Redesigning a Helical Minibinder against a Clostridium Transglycosylase

The target is a transglycosylase from Clostridium, and the sequence used here may be only one domain of it. The binder is a minibinder of 83 residues. All the structures and outcomes described below are computed, by predicting each complex and scoring its interface; none is measured.

Target sequence: MKVKCENTNCKHEFEPQVKEQYLGAMISETYFECPRCDAKYIICLDNPKTRKLKNNIEKIRESLNSNLPKNFKNALNVALKDNINVHKQVMSKLMKGEYEWRYQAK
Starting binder sequence: SDDDDAGDEADVLIAIAEFFREVTKENGGKITSAEIAVLERRLKRVSGHKGAVVKALKAAFKTSDDVEETFDDLLEAVKELFQ

This is the structural model for those sequences.
Amino acid sequence: MKVKCENTNCKHEFEPQVKEQYLGAMISETYFECPRCDAKYIICLDNPKTRKLKNNIEKIRESLNSNLPKNFKNALNVALKDNINVHKQVMSKLMKGEYEWRYQAK
Amino acid sequence: SDDDDAGDEADVLIAIAEFFREVTKENGGKITSAEIAVLERRLKRVSGHKGAVVKALKAAFKTSDDVEETFDDLLEAVKELFQ
């Protein structure tokens, strides 16, 4: 899938090469760069909370593939939706710098 | 605290789902003290709530041999914990 560089003087279209780097304070960054202008585009950040939420979401989806009682599947679907929503909220705060960084806040 | 509760509730529900599959697959729907110990061990990572869930399991086991009814009772107990 191709993306277009958002720099006004670039607008290069390319296949993104996804990279990950550690930023400290238990935070990692997933990003790609425009090969023409080196502009950096952040896809997501992860901290211990978003990693736990991603793991829970994955495990819930695996559990839903098995034969479970209807009421239990309903509870898992609610938990899935809740964990996805919390993940979006925490991710949004991380990307905006609004979430209190563990090391800095304490 | 809401953020932590959603993750902790998911951990408990996942552990119970795995437990249900094992009980149904291997034991024909009978819950034993050995299986309760396994569930308690799995809940070890969900701090603060393993005791309440195990207590609810033991109470439900005393009132019914029906696996689905037992797990319905467990679901209600989990809901009470994470209101």

In the starting model, the binder's first helix supplies most of the interface. Near its beginning, Asp3 and Asp4 pair with the target's Lys49, while Asp8 and Asp11 pair with the target's Lys52. The backbones of Ala6 and Gly7 hydrogen-bond to the target's Asn83 and Asn56. Further along, Ala10, Leu13, Ile14, Ile16, Ala17 and Phe20 form a largely nonpolar strip against the target's Asn56, Lys59, Ile60, Leu68, Pro69 and Phe72, and Arg21 rests on Ser66. The fourth helix adds Leu75, which lies against Asn71, Phe72 and Ala75 of the target. One feature looks unfavorable: the binder's Glu9 sits close to the target's Asp82, which has the same charge.

The first variant carries I14R, in the middle of helix 1. When I14R is introduced into the working design, predicted binding to the target is greatly weakened. Ile14 lies against the target's Asn56, Lys59 and Ile60, and with arginine the model no longer settles on a reliable placement. A likely reason is charge, since arginine brings a positive group towards Lys59. The edit is dropped.

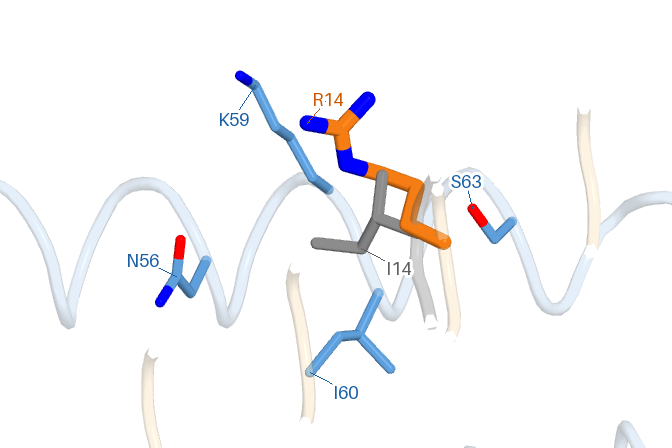
Close-up of I14R, with the old side chain in gray, the new one in orange and the target's Asn56, Lys59, Ile60 and Ser63 in blue. In every panel, a dashed line is a polar contact in that particular model; some don't hold up in repeat predictions, and the text doesn't count them.

The next variant joins three helix 1 edits, D3L/I14Y/F20L. In this variant, the binder's modelled hold on the target is much weaker, and the starting design stands. Asp3 pairs with the target's Lys49, Ile14 covers Asn56, Lys59 and Ile60, and Phe20 rests on Leu68 and Pro69. The new complex is too uncertain for its contacts to be read. Leucine at position 3 gives up a negative charge beside a lysine, which may contribute, but the three effects cannot be separated.

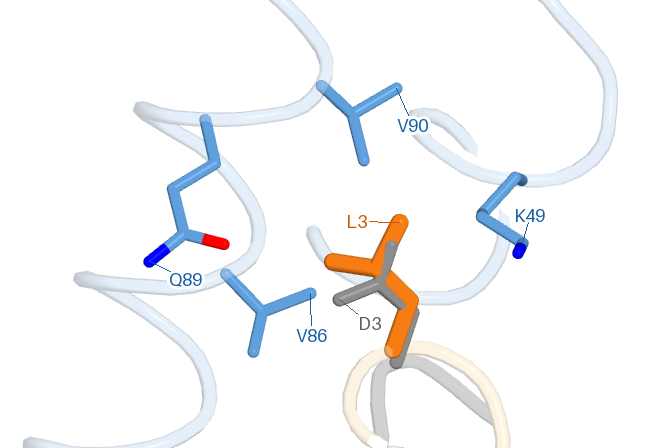
Close-up of D3L, with the target's Lys49, Val86, Gln89 and Val90.

It is through A17G alone that the binder is next modified, and its predicted affinity for the target falls. Ala17 sits on helix 1 against the target's Leu68 and Phe72; glycine leaves only marginal contact with either. The loss of the methyl group, small as it is, probably costs nonpolar contact here. Alanine is retained.

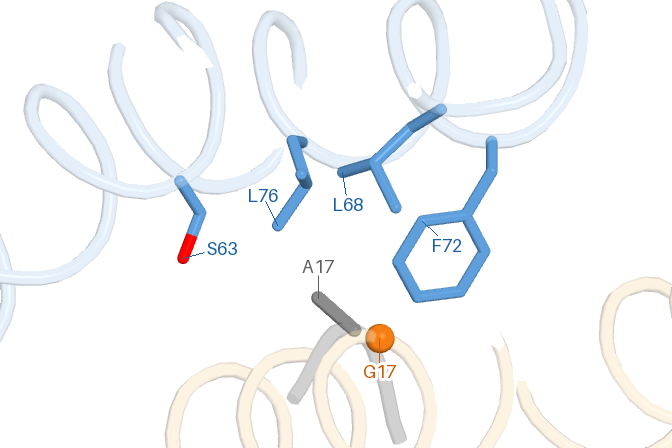
Close-up of A17G, with the target's Ser63, Leu68, Phe72 and Leu76.

F20N/E68Q/D72F combines one edit on helix 1 with two on helix 4. When it is introduced into the working design, expected binding to the target is greatly weakened. Phe20 rests on the target's Leu68 and Pro69, whereas Glu68 and Asp72 lie only at the margin, near Pro69 and Asn71. No dependable arrangement is predicted for the variant. Polar asparagine is a plausible poor match for the nonpolar pair under position 20, though the blame cannot be assigned within the set. None of the three edits is kept.

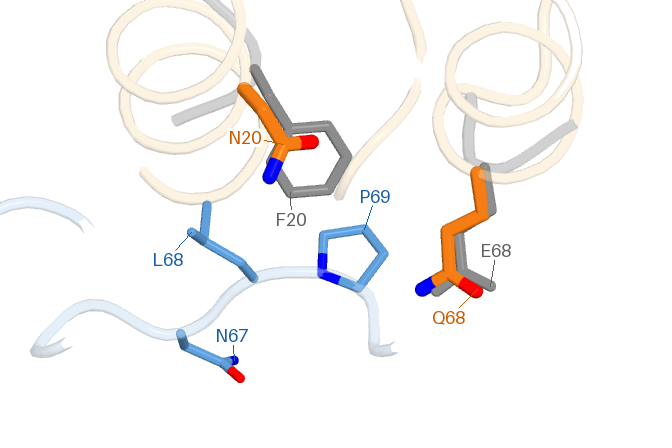
Close-up of F20N and E68Q, with the target's Asn67, Leu68 and Pro69.

Another triple variant, A6Y/F20E/L75V, spans both helices. In it, the binder's computed hold on the target is much weaker. Ala6 offers a backbone hydrogen bond to the target's Asn83, Phe20 covers Leu68 and Pro69, and Leu75 lies against Asn71, Phe72 and Ala75. The model gives no trustworthy contacts afterwards. A charged glutamate in place of Phe20 may be one cause, but tyrosine at 6 and valine at 75 remain untested on their own. The starting design continues.

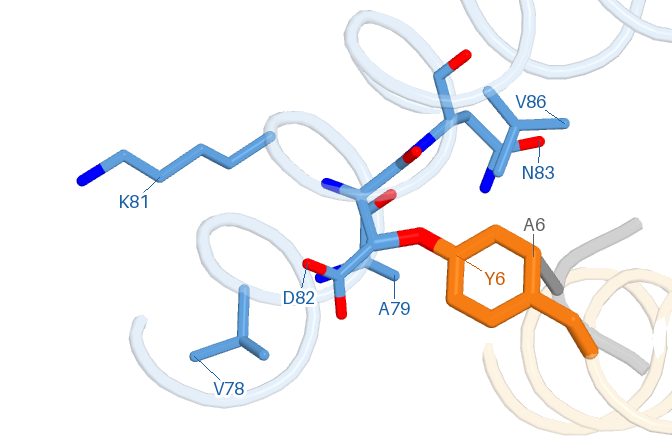
Close-up of A6Y, with the target's Val78, Ala79, Lys81, Asp82, Asn83 and Val86.

It is through G7Y/D8Y/A17I that the binder is modified next, all on helix 1, and its predicted affinity for the target falls sharply. Gly7 makes a backbone hydrogen bond to the target's Asn56, Asp8 pairs with Lys52, and Ala17 touches Leu68 and Phe72. Once more the predicted pose is unreliable. D8Y removes a charge that suits Lys52, and all three edits add bulk; which of them matters most is unresolved. The variant is set aside.

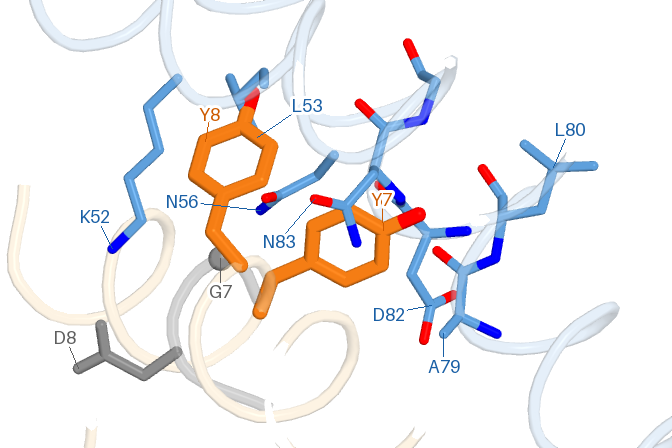
Close-up of G7Y and D8Y, laid onto the earlier design's pose, with the target's Lys52, Leu53, Asn56, Ala79, Leu80, Asp82, Asn83 and Ile84.

The following variant has a single edit on helix 4, E68I. When E68I is introduced into the working design, modelled binding to the target is weakened. Glu68 only grazes the target's Pro69, and Ile68 has no lasting contact at all. So slight a change at the edge of the interface does not explain the result, and glutamate stays.

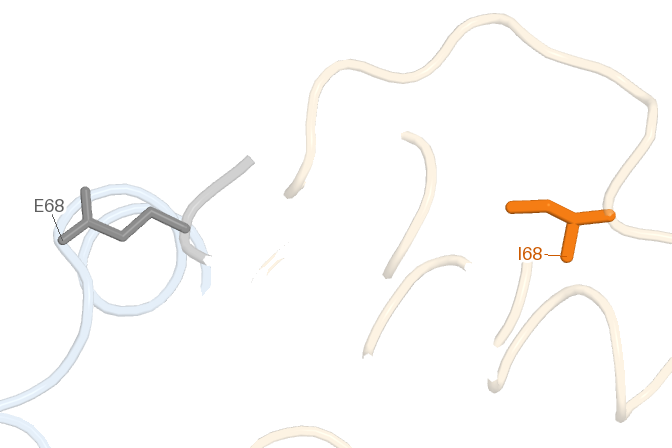
Close-up of E68I, with the old binder laid onto the new pose and no target residue close enough to be drawn.

In the I14T/R21S/L75M variant, the binder's predicted hold on the target is much weaker. Ile14 covers the target's Asn56, Lys59 and Ile60, Arg21 rests on Ser66, and Leu75 meets Asn71, Phe72 and Ala75. No firm placement emerges with the replacements. Threonine and serine are smaller than the residues they replace, so lost contact is a reasonable suspicion, but the edits are not separated. All three are discarded.

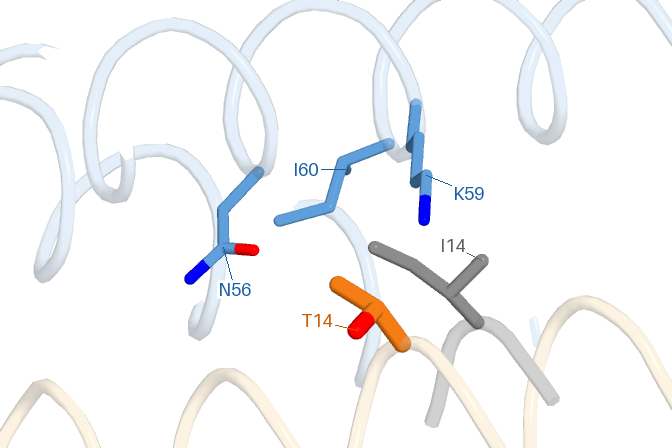
Close-up of I14T, with the target's Asn56, Lys59 and Ile60.

It is through A6V, near the start of helix 1, that the binder is now modified, and its computed affinity for the target rises. Ala6 contributes only a backbone hydrogen bond to the target's Asn83. Val6 instead lies against Asp82, Asn83 and Val86. The larger nonpolar side chain probably gains by meeting Val86. A6V is carried forward into the working design.

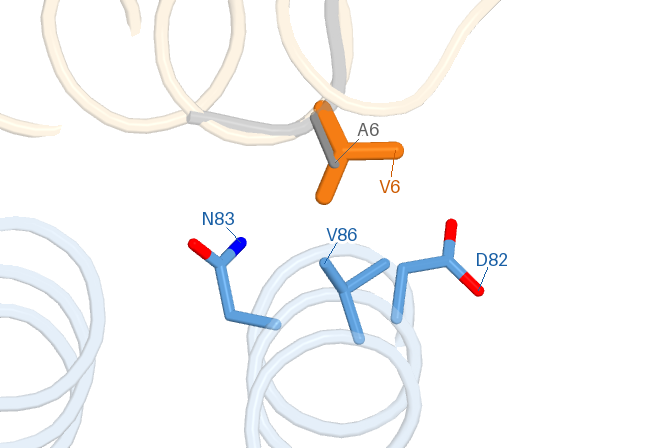
Close-up of A6V, with the target's Asp82, Asn83 and Val86.

D3E/D8S/L13K makes three edits along helix 1. When they are introduced into the working design, predicted binding to the target is greatly weakened. In that design Asp3 touches the target's Val86, Asp8 pairs with Lys52, and Leu13 lies on Phe72. The variant's pose is too doubtful to compare contacts. Serine removes the charge facing Lys52 and lysine puts one near Phe72; either could be harmful, while D3E at least keeps its charge. The working design is unaltered.

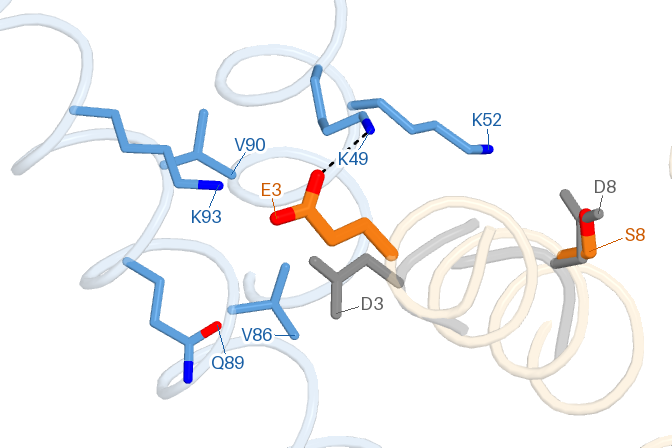
Close-up of D3E and D8S, with the target's Lys49, Lys52, Val86, Gln89, Val90 and Lys93.

The next variant changes one acid for another, D11E. In it, the binder's expected hold on the target is stronger. Asp11 pairs with the target's Lys52; Glu11 keeps that salt bridge and also lies along the lysine. The longer side chain, with its charge preserved, probably accounts for the added contact. Elsewhere, Val6 regains a backbone hydrogen bond to Asn83 and Arg21 loses Ser66. D11E joins A6V in the working design.

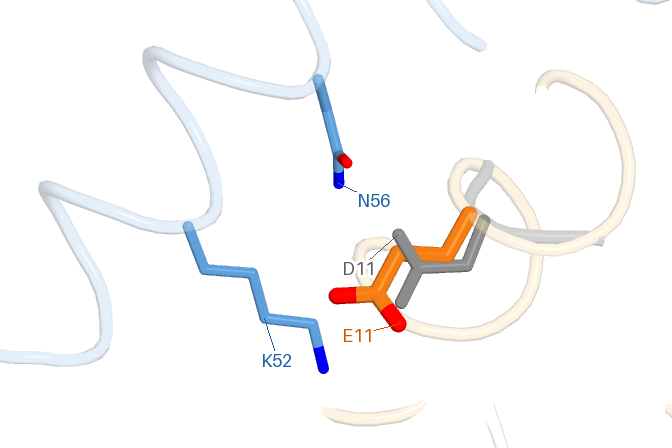
Close-up of D11E, with the target's Lys52 and Asn56.

It is through A10R/F20R/L75K that the binder is modified next, and its modelled affinity for the target falls sharply. Ala10 touches the target's Asn56, Phe20 rests on Leu68 and Pro69, and Leu75 meets Asn71, Phe72 and Ala75. The variant yields no settled pose. Three positive charges enter positions that hold nonpolar side chains, a probable burden as a group, though their shares are unknown. The variant is not adopted.

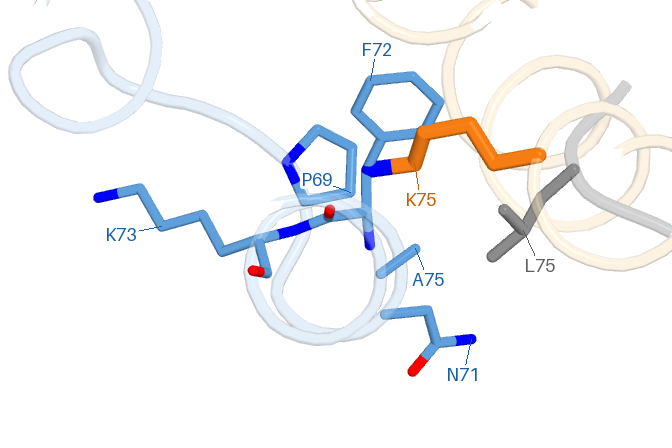
Close-up of L75K, laid onto the earlier design's pose, with the target's Pro69, Asn71, Phe72, Lys73 and Ala75.

D8Q is made alone. When D8Q is introduced into the working design, computed binding to the target is weakened. Asp8 forms a salt bridge with the target's Lys52, whereas Gln8 keeps no stable contact, and the backbone bond from Val6 to Asn83 disappears too. Glutamine is polar but uncharged, which probably explains the lost pairing. Aspartate remains.

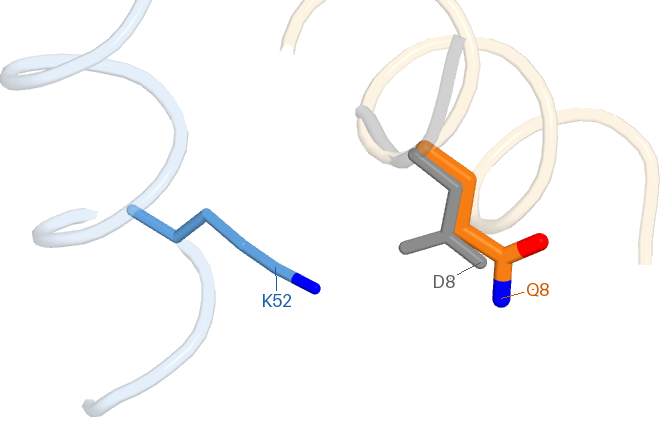
Close-up of D8Q, with the target's Lys52.

The L75K edit now appears by itself. In this variant, the binder's predicted hold on the target is weaker. Leu75 lies against the target's Asn71, Phe72 and Ala75; Lys75 meets none of them steadily. Leu13 gains Ala75 and Ala60 gains Phe72, but Phe71 loses Pro69 and Phe72, and Asp72 loses its hydrogen bond to Asn71. A charged side chain is likely a poor substitute in this largely nonpolar spot. Leucine is kept.

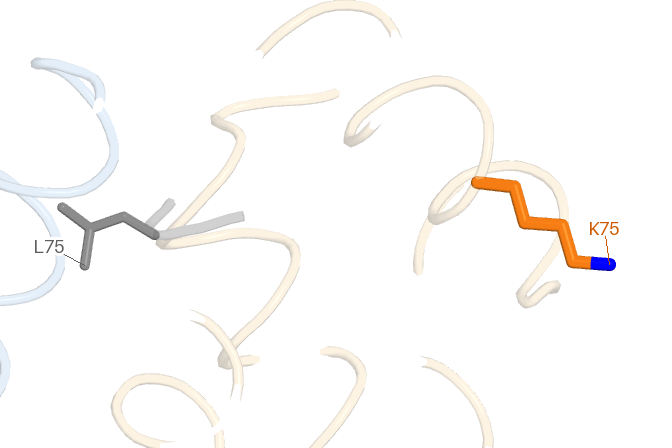
Close-up of L75K, with the old binder laid onto the new pose and no target residue close enough to be drawn.

It is through A10L/L13Y/F20Y that helix 1 is modified next, and the binder's expected affinity for the target falls sharply. Ala10 touches the target's Asn56, Leu13 lies on Phe72, and Phe20 covers Leu68 and Pro69. The prediction offers no reliable replacement contacts. Extra bulk at 10 and 13 may be difficult to accommodate, but the combination hides the contribution of each edit. The working design is unchanged.

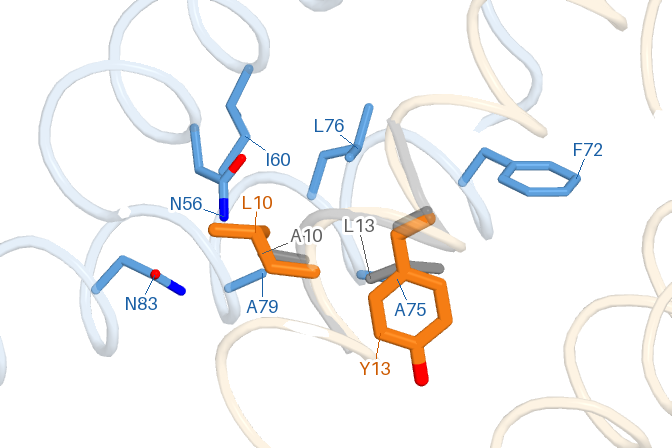
Close-up of A10L and L13Y, with the target's Asn56, Ile60, Phe72, Ala75, Leu76, Ala79 and Asn83.

Position 75 then receives an aromatic side chain, L75Y. When L75Y is introduced into the working design, modelled binding to the target is greatly weakened. Tyr75 still touches the target's Phe72 and Ala75 but not Asn71. Hydrogen bonds from Val6 to Asn83 and from Asp72 to Asn71 are also lost. Tyrosine's greater size may disturb the fit, although these contacts do not fully explain so large a drop. The edit is rejected.

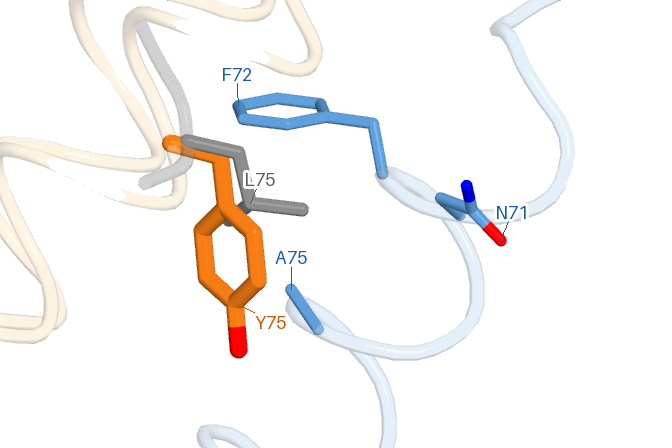
Close-up of L75Y, with the target's Asn71, Phe72 and Ala75.

In the L75A variant, the binder's computed hold on the target is weaker. Ala75 reaches only the target's Phe72, where Leu75 also meets Asn71 and Ala75. Asp72 now lies against Asn71, but Phe71 gives up Pro69 and Phe72. Alanine is probably too short to fill leucine's place, and leucine stays.

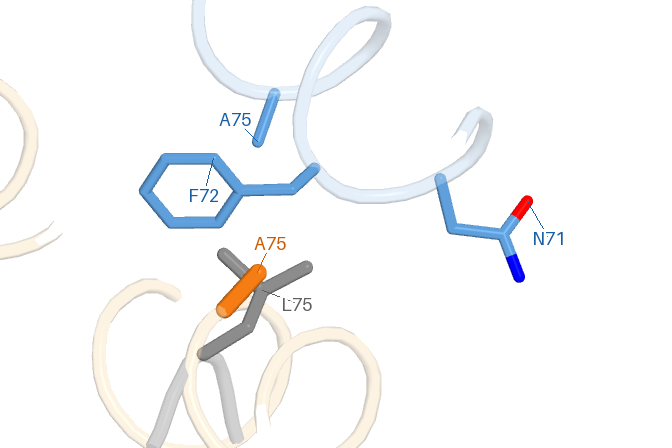
Close-up of L75A, with the target's Asn71, Phe72 and Ala75.

It is through G7I/F20Y/A60K that the binder is modified next, with edits on helices 1 and 3, and its predicted affinity for the target rises. Ile7 keeps the backbone hydrogen bond to the target's Asn56 and adds contact with Lys49, Lys52 and Leu53. Tyr20 still covers Leu68 and Pro69, and position 60 has no steady contact before or after. Leu13 gains Ala75 and Arg21 regains Ser66, while Asp8 and Glu11 lose Lys52. Ile7's nonpolar contact is a plausible source of the gain, but the edits are not tested apart. All three are carried forward.

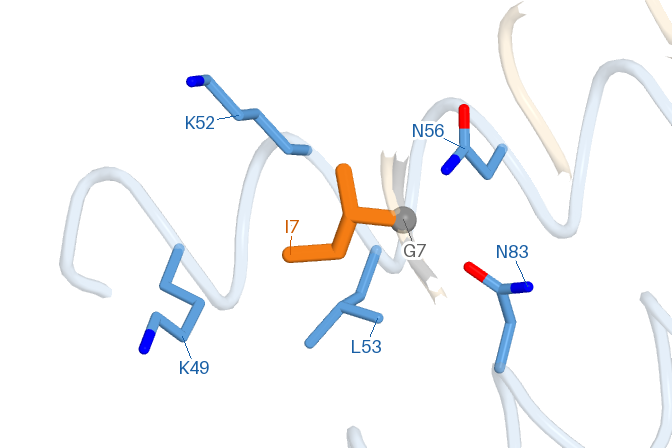
Close-up of G7I, with the target's Lys49, Lys52, Leu53, Asn56 and Asn83.

This last variant is the best design overall, and its binding is predicted to be far better than that of the starting design. It carries A6V, G7I, D11E, F20Y and A60K.

Final binder sequence: SDDDDVIDEAEVLIAIAEFYREVTKENGGKITSAEIAVLERRLKRVSGHKGAVVKALKAKFKTSDDVEETFDDLLEAVKELFQ

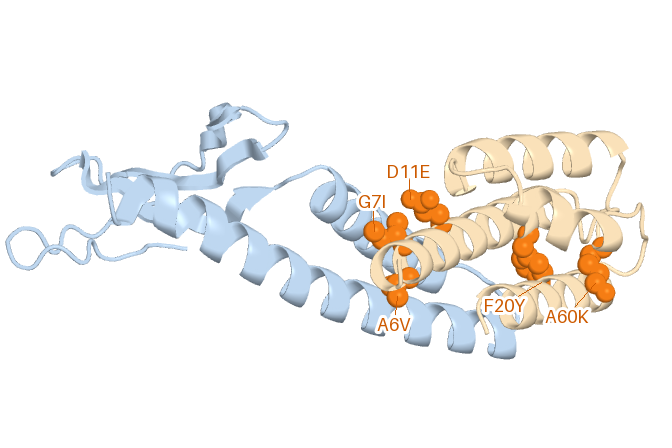
The whole final complex, with the target in pale blue, the binder in pale orange and the side chains that differ from the start as orange spheres.

Taken together, the predictions favor a binder that lays one helix along this target, acidic at its beginning and mostly nonpolar further on, with a second helix contributing a leucine. In the final model, Asp3 and Asp4 pair with the target's Lys49, and acids suit this end. At position 8, the uncharged glutamine is predicted to be worse than aspartate, and at 11 glutamate improves on aspartate. Yet neither acid touches Lys52 in the final model, so the value of those pairings depends on the surrounding design.

Positions 6 and 7 favor branched nonpolar side chains: valine against Asp82, Asn83 and Val86, and, less certainly, isoleucine against Lys49, Lys52 and Leu53. Tyrosine appears at both only in variants that fare poorly with other edits. Position 14 favors isoleucine over arginine, and position 17 needs at least alanine's methyl group. Position 20 accepts an aromatic residue over Leu68 and Pro69; tyrosine occurs in both a poor and a good combination, so its own effect is open.

The clearest case is position 75, where leucine is predicted to surpass lysine, tyrosine and alanine, each tested alone. What to avoid, then, is charge or misfitting size at 75, arginine at 14 and glycine at 17. Caution also extends to positions 10 and 13, where every replacement comes in a failed combination and no single edit can be blamed.